# Which side chains suit this lipocalin-like surface?

What does the binder cover? It sits on a mixed patch of the target, a lipocalin-like domain-containing protein from Puia. One part is greasy and aromatic, with prolines, valines and tyrosines; another carries acidic residues. The binder is a nanobody, a single antibody domain that reaches its target mainly through three loops, CDR1 to CDR3.

Has any of this been tested at the bench? No: the structures and the outcomes alike are a prediction model's output, with no experiment behind them.

The target's sequence: MLVICIAISCSKNNGNGNNNNNADSALIKTNLIVLSAWKYDTSGLDTNNSFTITQGGDTTVVPPCERDDSWTFASNNTGTVNTGTKHCTVGEAQTSSFTWSLSTDTKTLKASFNPVLQSGVTILKLDSTHFWVYRDSTYLGVNYRYIVELKH

The starting nanobody's sequence: QVQLVESGGGSVQAGGSLRLSCAASGYTLLLGWMGWFRQAPGKEREGVAALNLLFAVSYYADSVKGRFTVSLDNAKNTVYLQMNSLKPEDTALYYCAAHRYISLRGLYLSQYDYWGQGTQVTVSA

The two are predicted to dock like this:
Amino acid sequence: MLVICIAISCSKNNGNGNNNNNADSALIKTNLIVLSAWKYDTSGLDTNNSFTITQGGDTTVVPPCERDDSWTFASNNTGTVNTGTKHCTVGEAQTSSFTWSLSTDTKTLKASFNPVLQSGVTILKLDSTHFWVYRDSTYLGVNYRYIVELKH
Amino acid sequence: QVQLVESGGGSVQAGGSLRLSCAASGYTLLLGWMGWFRQAPGKEREGVAALNLLFAVSYYADSVKGRFTVSLDNAKNTVYLQMNSLKPEDTALYYCAAHRYISLRGLYLSQYDYWGQGTQVTVSA
Repeated sequence: MLVICIAISCSKNNGNGNNNNNADSALIKTNLIVLSAWKYDTSGLDTNNSFTITQGGDTTVVPPCERDDSWTFASNNTGTVNTGTKHCTVGEAQTSSFTWSLSTDTKTLKASFNPVLQSGVTILKLDSTHFWVYRDSTYLGVNYRYIVELKH
Repeated sequence: QVQLVESGGGSVQAGGSLRLSCAASGYTLLLGWMGWFRQAPGKEREGVAALNLLFAVSYYADSVKGRFTVSLDNAKNTVYLQMNSLKPEDTALYYCAAHRYISLRGLYLSQYDYWGQGTQVTVSA
């Protein structure tokens, strides 16, 4: 299988893993993101800097009408949200378009379909079966990390 | 129990300004959205502006962009709506609302669990 790994860089870490420059990392991450539709799995707050959900979960963070949404990303930096069978309001569109991008260092994702994602989230885990993102905030002097976990 | 108390409504001539405030009490850690909705006589209630409290990101209806600003004050759990360049079509009963979910989608009326009693804004020609 030919991987485009030319003069840009195509490095491996220990155990024949990858040590990517930004162009190689962007290609790899883009291919993972666009492979197939992503669905909501769970979300919640990390309140102790463990990078795991420690509080909240589905029932208190994401409303039921959003839990059957799916996201299809395309390599031309567009995408489609499908709202599934549960809708948050009468007359909302079954599908809607969005734009998305990876930051130059490929650690941050922006997506235009809501204001939180539009300002950016950090990729926590991305592989063939996981698409986990988070965003940190300080609110009333307390640090919060909001984690969203997507699946196929 | 969560209570939302609006204040700052009143009468003003077209072109004028008003600042509405919404103080939340009871359950004080709201991680989702606080927003402003309005209902004119004979019309459906509509979203005006909203602020995500956790991330400090805001959303505005197209009809008010550039004229209205939603903000969080140094006072805890208090959200303001600064309304400038007011028009007679802005006349309505304005409601503060709070949504306990962080939500993955945009602003929708059905997402709000807690509502204030409303404050009247009247803009004369």

How do the two meet at the start? Residues are numbered straight along each chain, not by an antibody scheme. In the starting model, the binder's CDR1 and CDR2 lie along the target's Tyr139, Ser137, Tyr144 and Tyr146, and reach Pro115 and Val116. Its long CDR3 runs past the target's Val61, Val62 and Pro63 towards the acidic Glu66, Asp69 and Glu92.

Each step below tries a change on the incumbent, the best design so far.

## Y101L

Tyr101 sits in the binder's CDR3, its ring lying against the target's Thr60, Val61, Val62 and Pro63. Y101L swaps that ring for a smaller, purely greasy side chain. Is binding tighter, looser or the same?

Much looser, by prediction, so the incumbent stays. The model finds no dependable placement for Leu101, and no new contact can be read. Leucine is greasy enough for this neighborhood, so the likely loss is the broad aromatic ring.

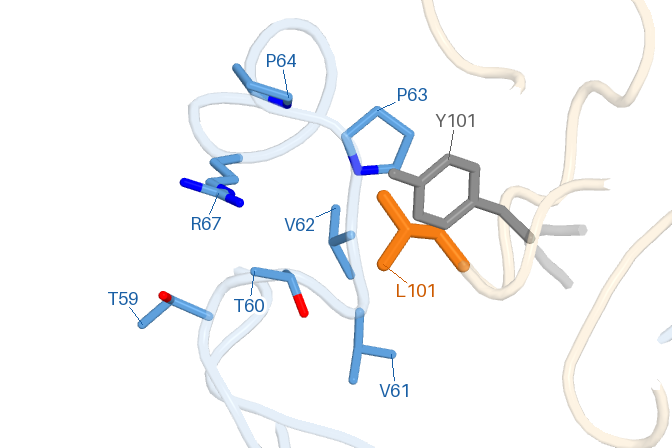
Close-up of Y101L, with the old side chain gray, the new one orange and target residues including Val61, Val62 and Pro63 blue. Here and below, any dashes link polar atoms that lie close in one sampled model; the text goes by what most predictions agree on, which may be fewer bonds.

## R100E

Next door in CDR3, Arg100 only grazes the target's Thr60. R100E replaces its positive charge with a negative one. What does that do to the interaction with the target?

It is predicted to loosen it greatly, and the change is dropped. Glu100 has no reliable position in the model. The old contact was too slight to explain so large a fall; a plausible reason is that a negative charge is unwelcome on a loop that approaches several target acids.

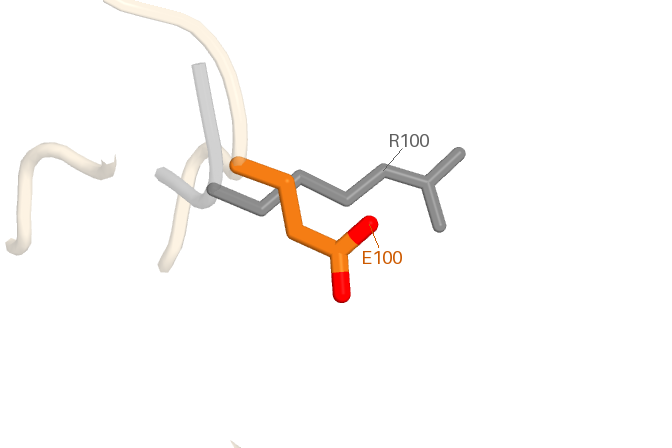
Close-up of R100E, with no target residue near enough to be drawn.

## L104F

Leu104, also in CDR3, packs on the target's Tyr40, Val62 and Trp71, while its backbone hydrogen-bonds to Glu66 and Asn114. Does the L104F variant lose or gain affinity relative to the incumbent?

Neither, as far as the model can tell: predicted affinity is about the same, and the incumbent keeps its place. Phe104 makes only light contact with Glu66, Asn114 and Pro115. Elsewhere, the binder's Ser103 gains a backbone-to-backbone hydrogen bond with the target's Val61, and its Arg105 packs on Cys88. These gains may offset what position 104 gives up.

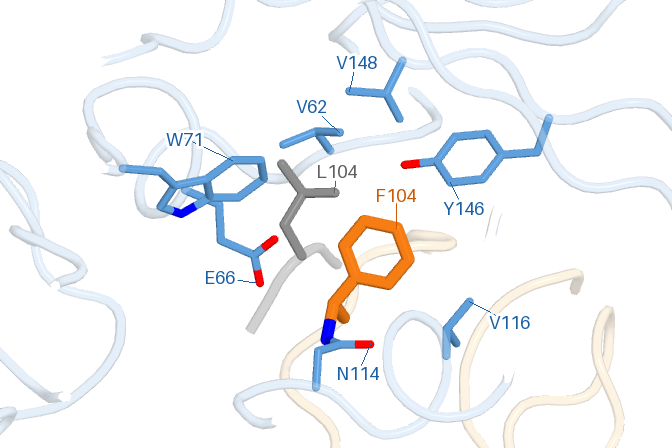
Close-up of L104F, with target residues including Val62, Glu66, Trp71 and Asn114.

## G106I

Gly106 has no side chain to offer, and this part of CDR3 just brushes the target's Phe113 and Asn114. G106I adds a branched, greasy side chain. Worth it?

Probably, yes: a gain in binding is predicted, and G106I becomes part of the incumbent. Ile106 now packs on the target's Pro115, and Leu104 packs on Asn114. There are losses too: Leu104's backbone hydrogen bond to Asn114, and Arg105's side-chain hydrogen bond to the backbone of Cys65 along with its packing on Thr83. The new greasy contact with Pro115 is the likeliest source of the gain.

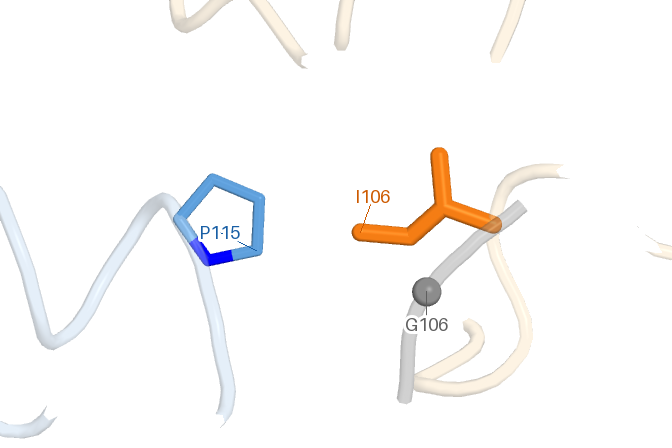
Close-up of G106I, with the target's Pro115.

## L54F

Leu54 in CDR2 holds the target's Ser137 through a backbone hydrogen bond, and packs on Ser137 and Tyr144. L54F puts an aromatic ring there. Good idea or bad idea for binding?

A bad idea, on this prediction: binding drops, and Leu54 stays. Yet Phe54 keeps the hydrogen bond and touches more of the target, adding Leu45 and Tyr146. The contacts alone don't account for the drop; the bulkier ring may simply fit less comfortably.

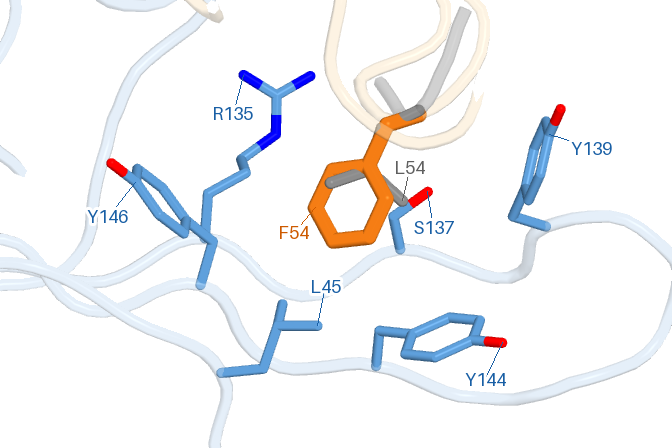
Close-up of L54F, with target residues including Leu45, Ser137, Tyr144 and Tyr146.

## H99T

His99 lies near the start of CDR3 and has no steady contact with the target. H99T makes the side chain smaller and removes its ring. Is the variant predicted to strengthen or weaken binding?

Predicted to strengthen it, so Thr99 joins Ile106 in the incumbent. Thr99 touches nothing steadily either. Farther off, the binder's Leu31 gains packing on the target's Tyr146, while Leu53 loses its packing on Tyr139. That exchange doesn't clearly explain the gain, and any benefit from position 99 is probably indirect.

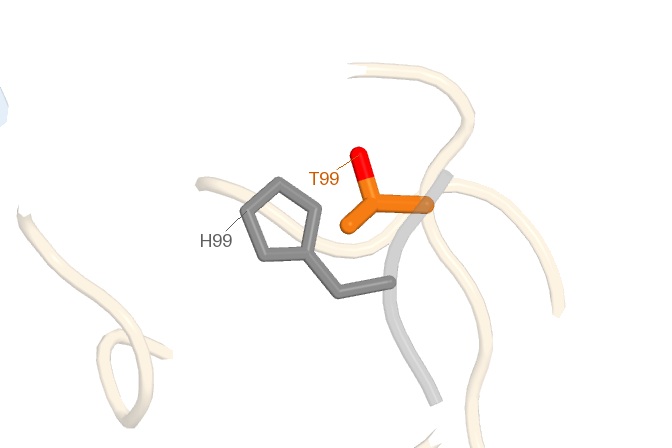
Close-up of H99T, with no target residue near enough to be drawn.

## L54F, with Thr99 and Ile106 in place

Does the new background alter the case for phenylalanine in CDR2? Leu54 still has its backbone hydrogen bond to the target's Ser137 and its packing on Ser137 and Tyr144. Is L54F now tighter, looser or the same?

Looser, the model predicts, and the change is again left out. Phe54 keeps the hydrogen bond and once more adds Leu45 and Tyr146, but the neighboring Phe55 loses its packing on Ser137. The larger ring may be crowding its surroundings.

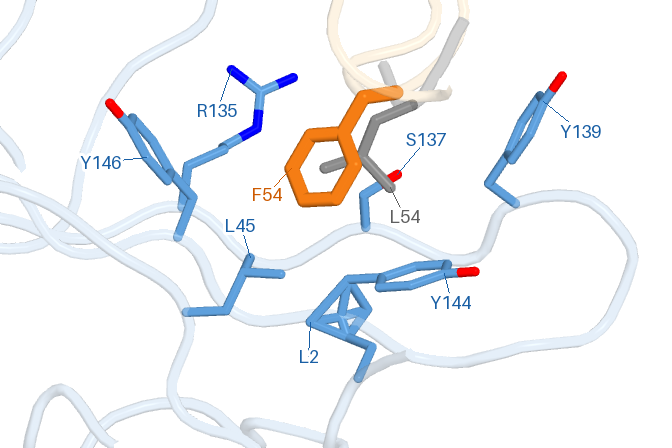
Close-up of L54F on the newer incumbent, with target residues including Leu45, Ser137, Tyr144 and Tyr146.

## W33I + Y101D

This step makes two changes at once. Trp33 in CDR1 packs on the target's Val116, and Tyr101 in CDR3 packs on the run from Thr60 to Pro64. W33I gives up a large ring for a smaller greasy group, and Y101D gives up a ring for a negative charge. What do they do together to the interaction?

They are predicted to loosen it severely, and neither is kept. The model places neither new side chain with any confidence. The step can't divide the blame, though a charged group in place of Tyr101's ring looks ill suited to a stretch rich in valine and proline.

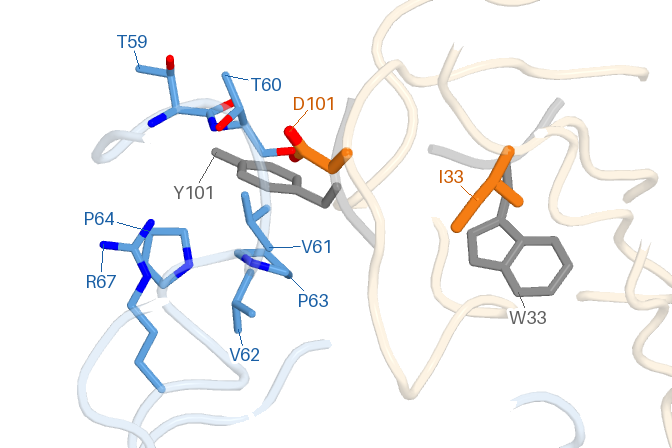
Close-up of Y101D and W33I, with target residues including Val61, Val62, Pro63 and Pro64.

## L31Y

Leu31 in CDR1 packs on the target's Leu45, Val61 and Tyr146. L31Y brings in a larger ring with a polar hydroxyl. Does the variant lose or gain affinity?

It loses affinity, by prediction, and Leu31 remains. Tyr31 still packs on Leu45 and picks up Tyr144, but gives up Val61 and Tyr146. Arg105, over in CDR3, also loses its packing on Cys88. A compact, greasy side chain seems the better match for this spot.

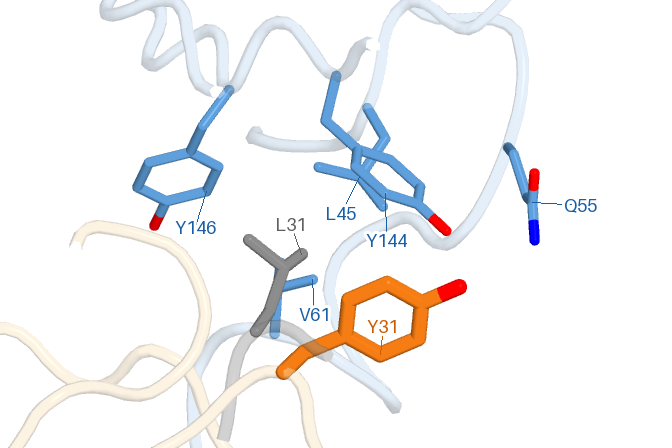
Close-up of L31Y, with target residues including Leu45, Val61, Tyr144 and Tyr146.

## S103T + R105K

Two CDR3 residues change together here. Ser103 packs on the target's Pro63 and hydrogen-bonds to Glu66. Arg105 forms salt bridges with Asp69 and Glu92, packs on Glu66 and Cys88, and has a backbone hydrogen bond to Glu66. S103T adds a methyl group, and R105K keeps the positive charge on a different side chain. Worth trying?

Probably, yes: binding is predicted to improve, and both changes enter the incumbent. Thr103 keeps both of Ser103's contacts. Lys105 keeps the backbone hydrogen bond and the packing on Cys88, but the salt bridges and the packing on Glu66 no longer appear. The listed contacts therefore don't explain the gain, and the pair must share the credit.

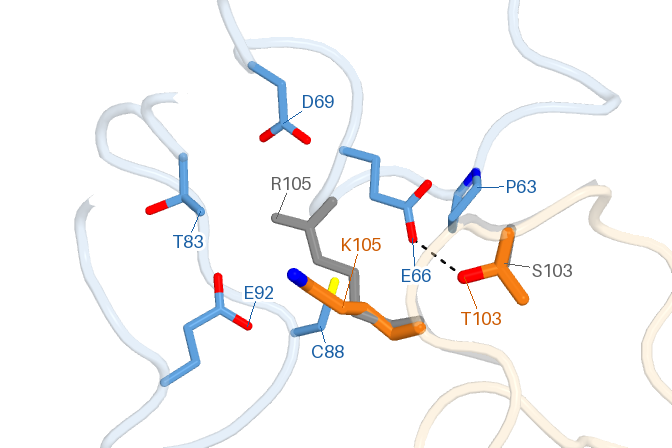
Close-up of R105K and S103T, with target residues including Pro63, Glu66, Asp69 and Glu92.

## L54F, with Thr103 and Lys105 in place

CDR3 has changed again, while Leu54 keeps its hydrogen bond to the target's Ser137 and its packing on Ser137 and Tyr144. Is L54F a good idea or a bad one on this background?

Still a bad one, by prediction: binding falls, and Leu54 stays. Phe54 retains the old contacts and adds Tyr146. Around it, the binder's Phe55 loses Ser137, and its framework residue Asn74 loses Tyr139. As before, the extra bulk may cost more than the added contact returns.

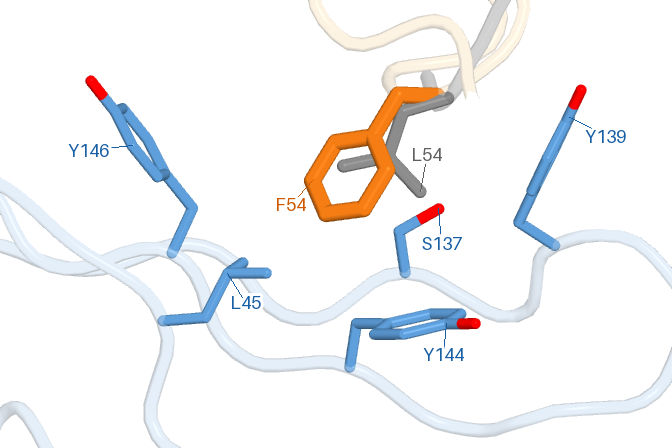
Close-up of L54F on the latest incumbent, with target residues including Ser137, Tyr139, Tyr144 and Tyr146.

## V57R

Val57, in CDR2, packs on the target's Pro115. V57R replaces a small greasy side chain with a long, positively charged one. Is it predicted to strengthen or weaken binding?

To weaken it, and by a wide margin; Val57 is retained. Arg57 gets no trustworthy placement in the model. A charged side chain is probably a poor partner for the greasy surface around Pro115.

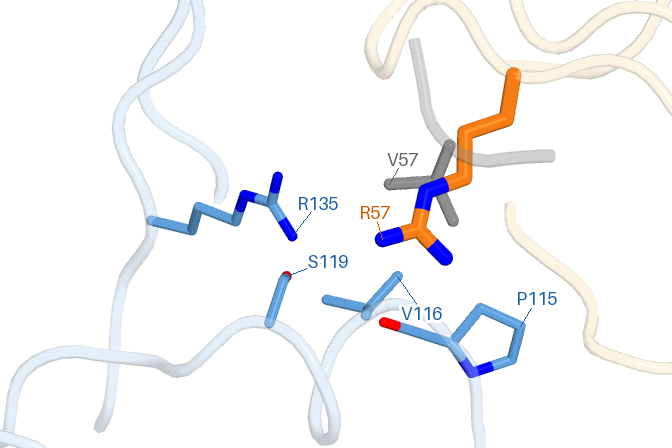
Close-up of V57R, with target residues including Pro115, Val116 and Arg135.

## S110G

Ser110, late in CDR3, uses its side chain to hydrogen-bond to the backbone of the target's Cys88. S110G removes that side chain. Tighter, looser or the same?

About the same, the model expects, and the incumbent keeps its serine. Gly110 has no steady contact with the target, so the hydrogen bond is gone. It probably contributes little to predicted binding.

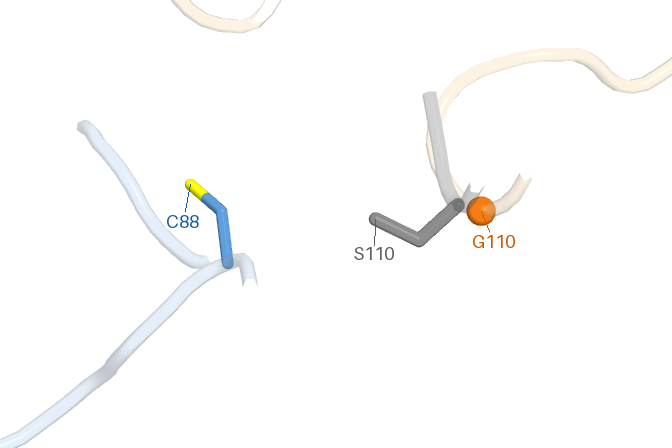
Close-up of S110G, with the target's Cys88.

## L29S + G32F

Both of these CDR1 positions, Leu29 and Gly32, lack a steady contact with the target. L29S swaps a greasy side chain for a small polar one, while G32F adds a large ring where there was none. What does the pair do to the interaction?

It is predicted to loosen it, and both changes are set aside. Ser29 still touches nothing steadily. Phe32 packs on the target's Leu45 and Tyr139, and the binder's Leu53 and Leu54 also gain Tyr139. In exchange, Leu31 loses Leu45, Val61 and Tyr146. The new ring may be displacing Leu31, but the step doesn't separate the two changes.

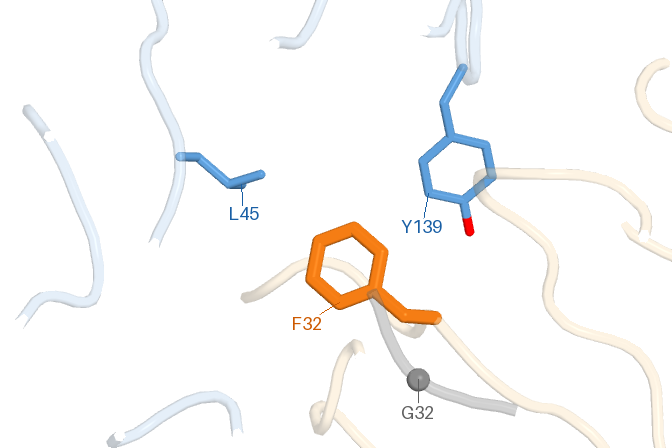
Close-up of G32F, with the target's Leu45 and Tyr139.

## G32F + L54F

Here Gly32, with no steady contact, and Leu54, with its hydrogen bond to the target's Ser137 and its packing on Ser137 and Tyr144, both become phenylalanine. Does the double variant lose or gain affinity?

It loses a great deal, by prediction, and the incumbent stands. Phe32 finds no steady contact this time. Phe54 keeps the hydrogen bond and Tyr144 but no longer packs on Ser137. The binder's Ile102 gains Tyr40 and Val62, and Leu104 gains Trp71, while Leu30 loses Tyr139 and Tyr144, and Leu31 loses Leu45. Two added rings may be too much bulk here, though G32F's own share is unknown.

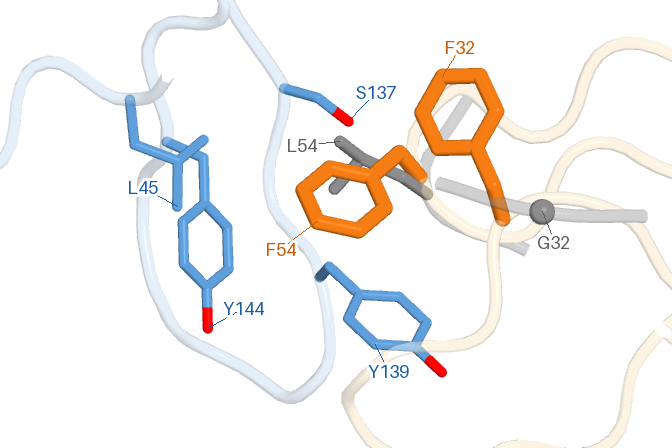
Close-up of L54F and G32F, with target residues including Leu45, Ser137, Tyr139 and Tyr144.

## Which design comes out best?

The best design carries H99T, S103T, R105K and G106I, all in CDR3. It is predicted to bind far better than the start, in a model that is itself only moderately confident.

The final nanobody's sequence: QVQLVESGGGSVQAGGSLRLSCAASGYTLLLGWMGWFRQAPGKEREGVAALNLLFAVSYYADSVKGRFTVSLDNAKNTVYLQMNSLKPEDTALYYCAATRYITLKILYLSQYDYWGQGTQVTVSA

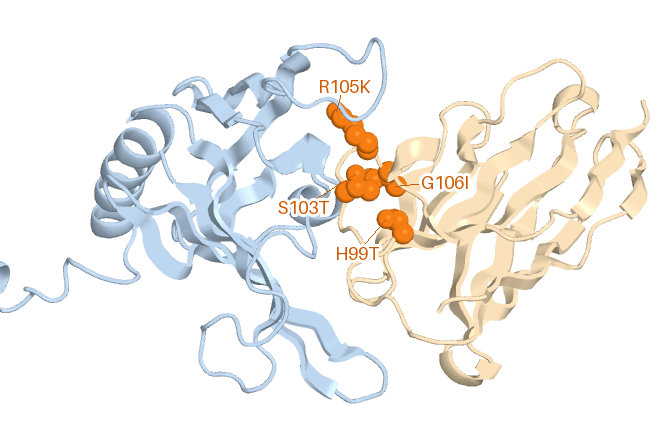
The whole final complex, with the target pale blue, the binder pale orange and the side chains that differ from the start shown as orange spheres.

## What does this target want from a binder?

Where does the interface want greasy side chains? The predictions favor compact ones at three binder positions: Leu31 against the target's Leu45, Val61 and Tyr146; Val57 against Pro115; and Ile106 against Pro115 as well. Tyrosine at 31 is predicted to weaken binding, and arginine at 57 to weaken it badly.

Where does it want a ring? At Tyr101, along Val61 to Pro64. Leucine there is predicted to be far worse, and so is aspartate, though that was tried only alongside W33I. More rings aren't better everywhere: phenylalanine at 54 is predicted to weaken binding on every background tried, even when it adds contacts. Phenylalanine at 32 appears only in losing pairs, so its own effect remains open.

What suits the acidic side? The predictions favor Thr103 and Lys105 together, near Glu66, without showing which matters more. A negative charge at 100 is best avoided.

Where is there freedom? Phenylalanine at 104 and glycine at 110 are both predicted to be about neutral. Threonine at 99 is favored without touching the target, a reminder that a contact list doesn't capture everything that shapes a prediction.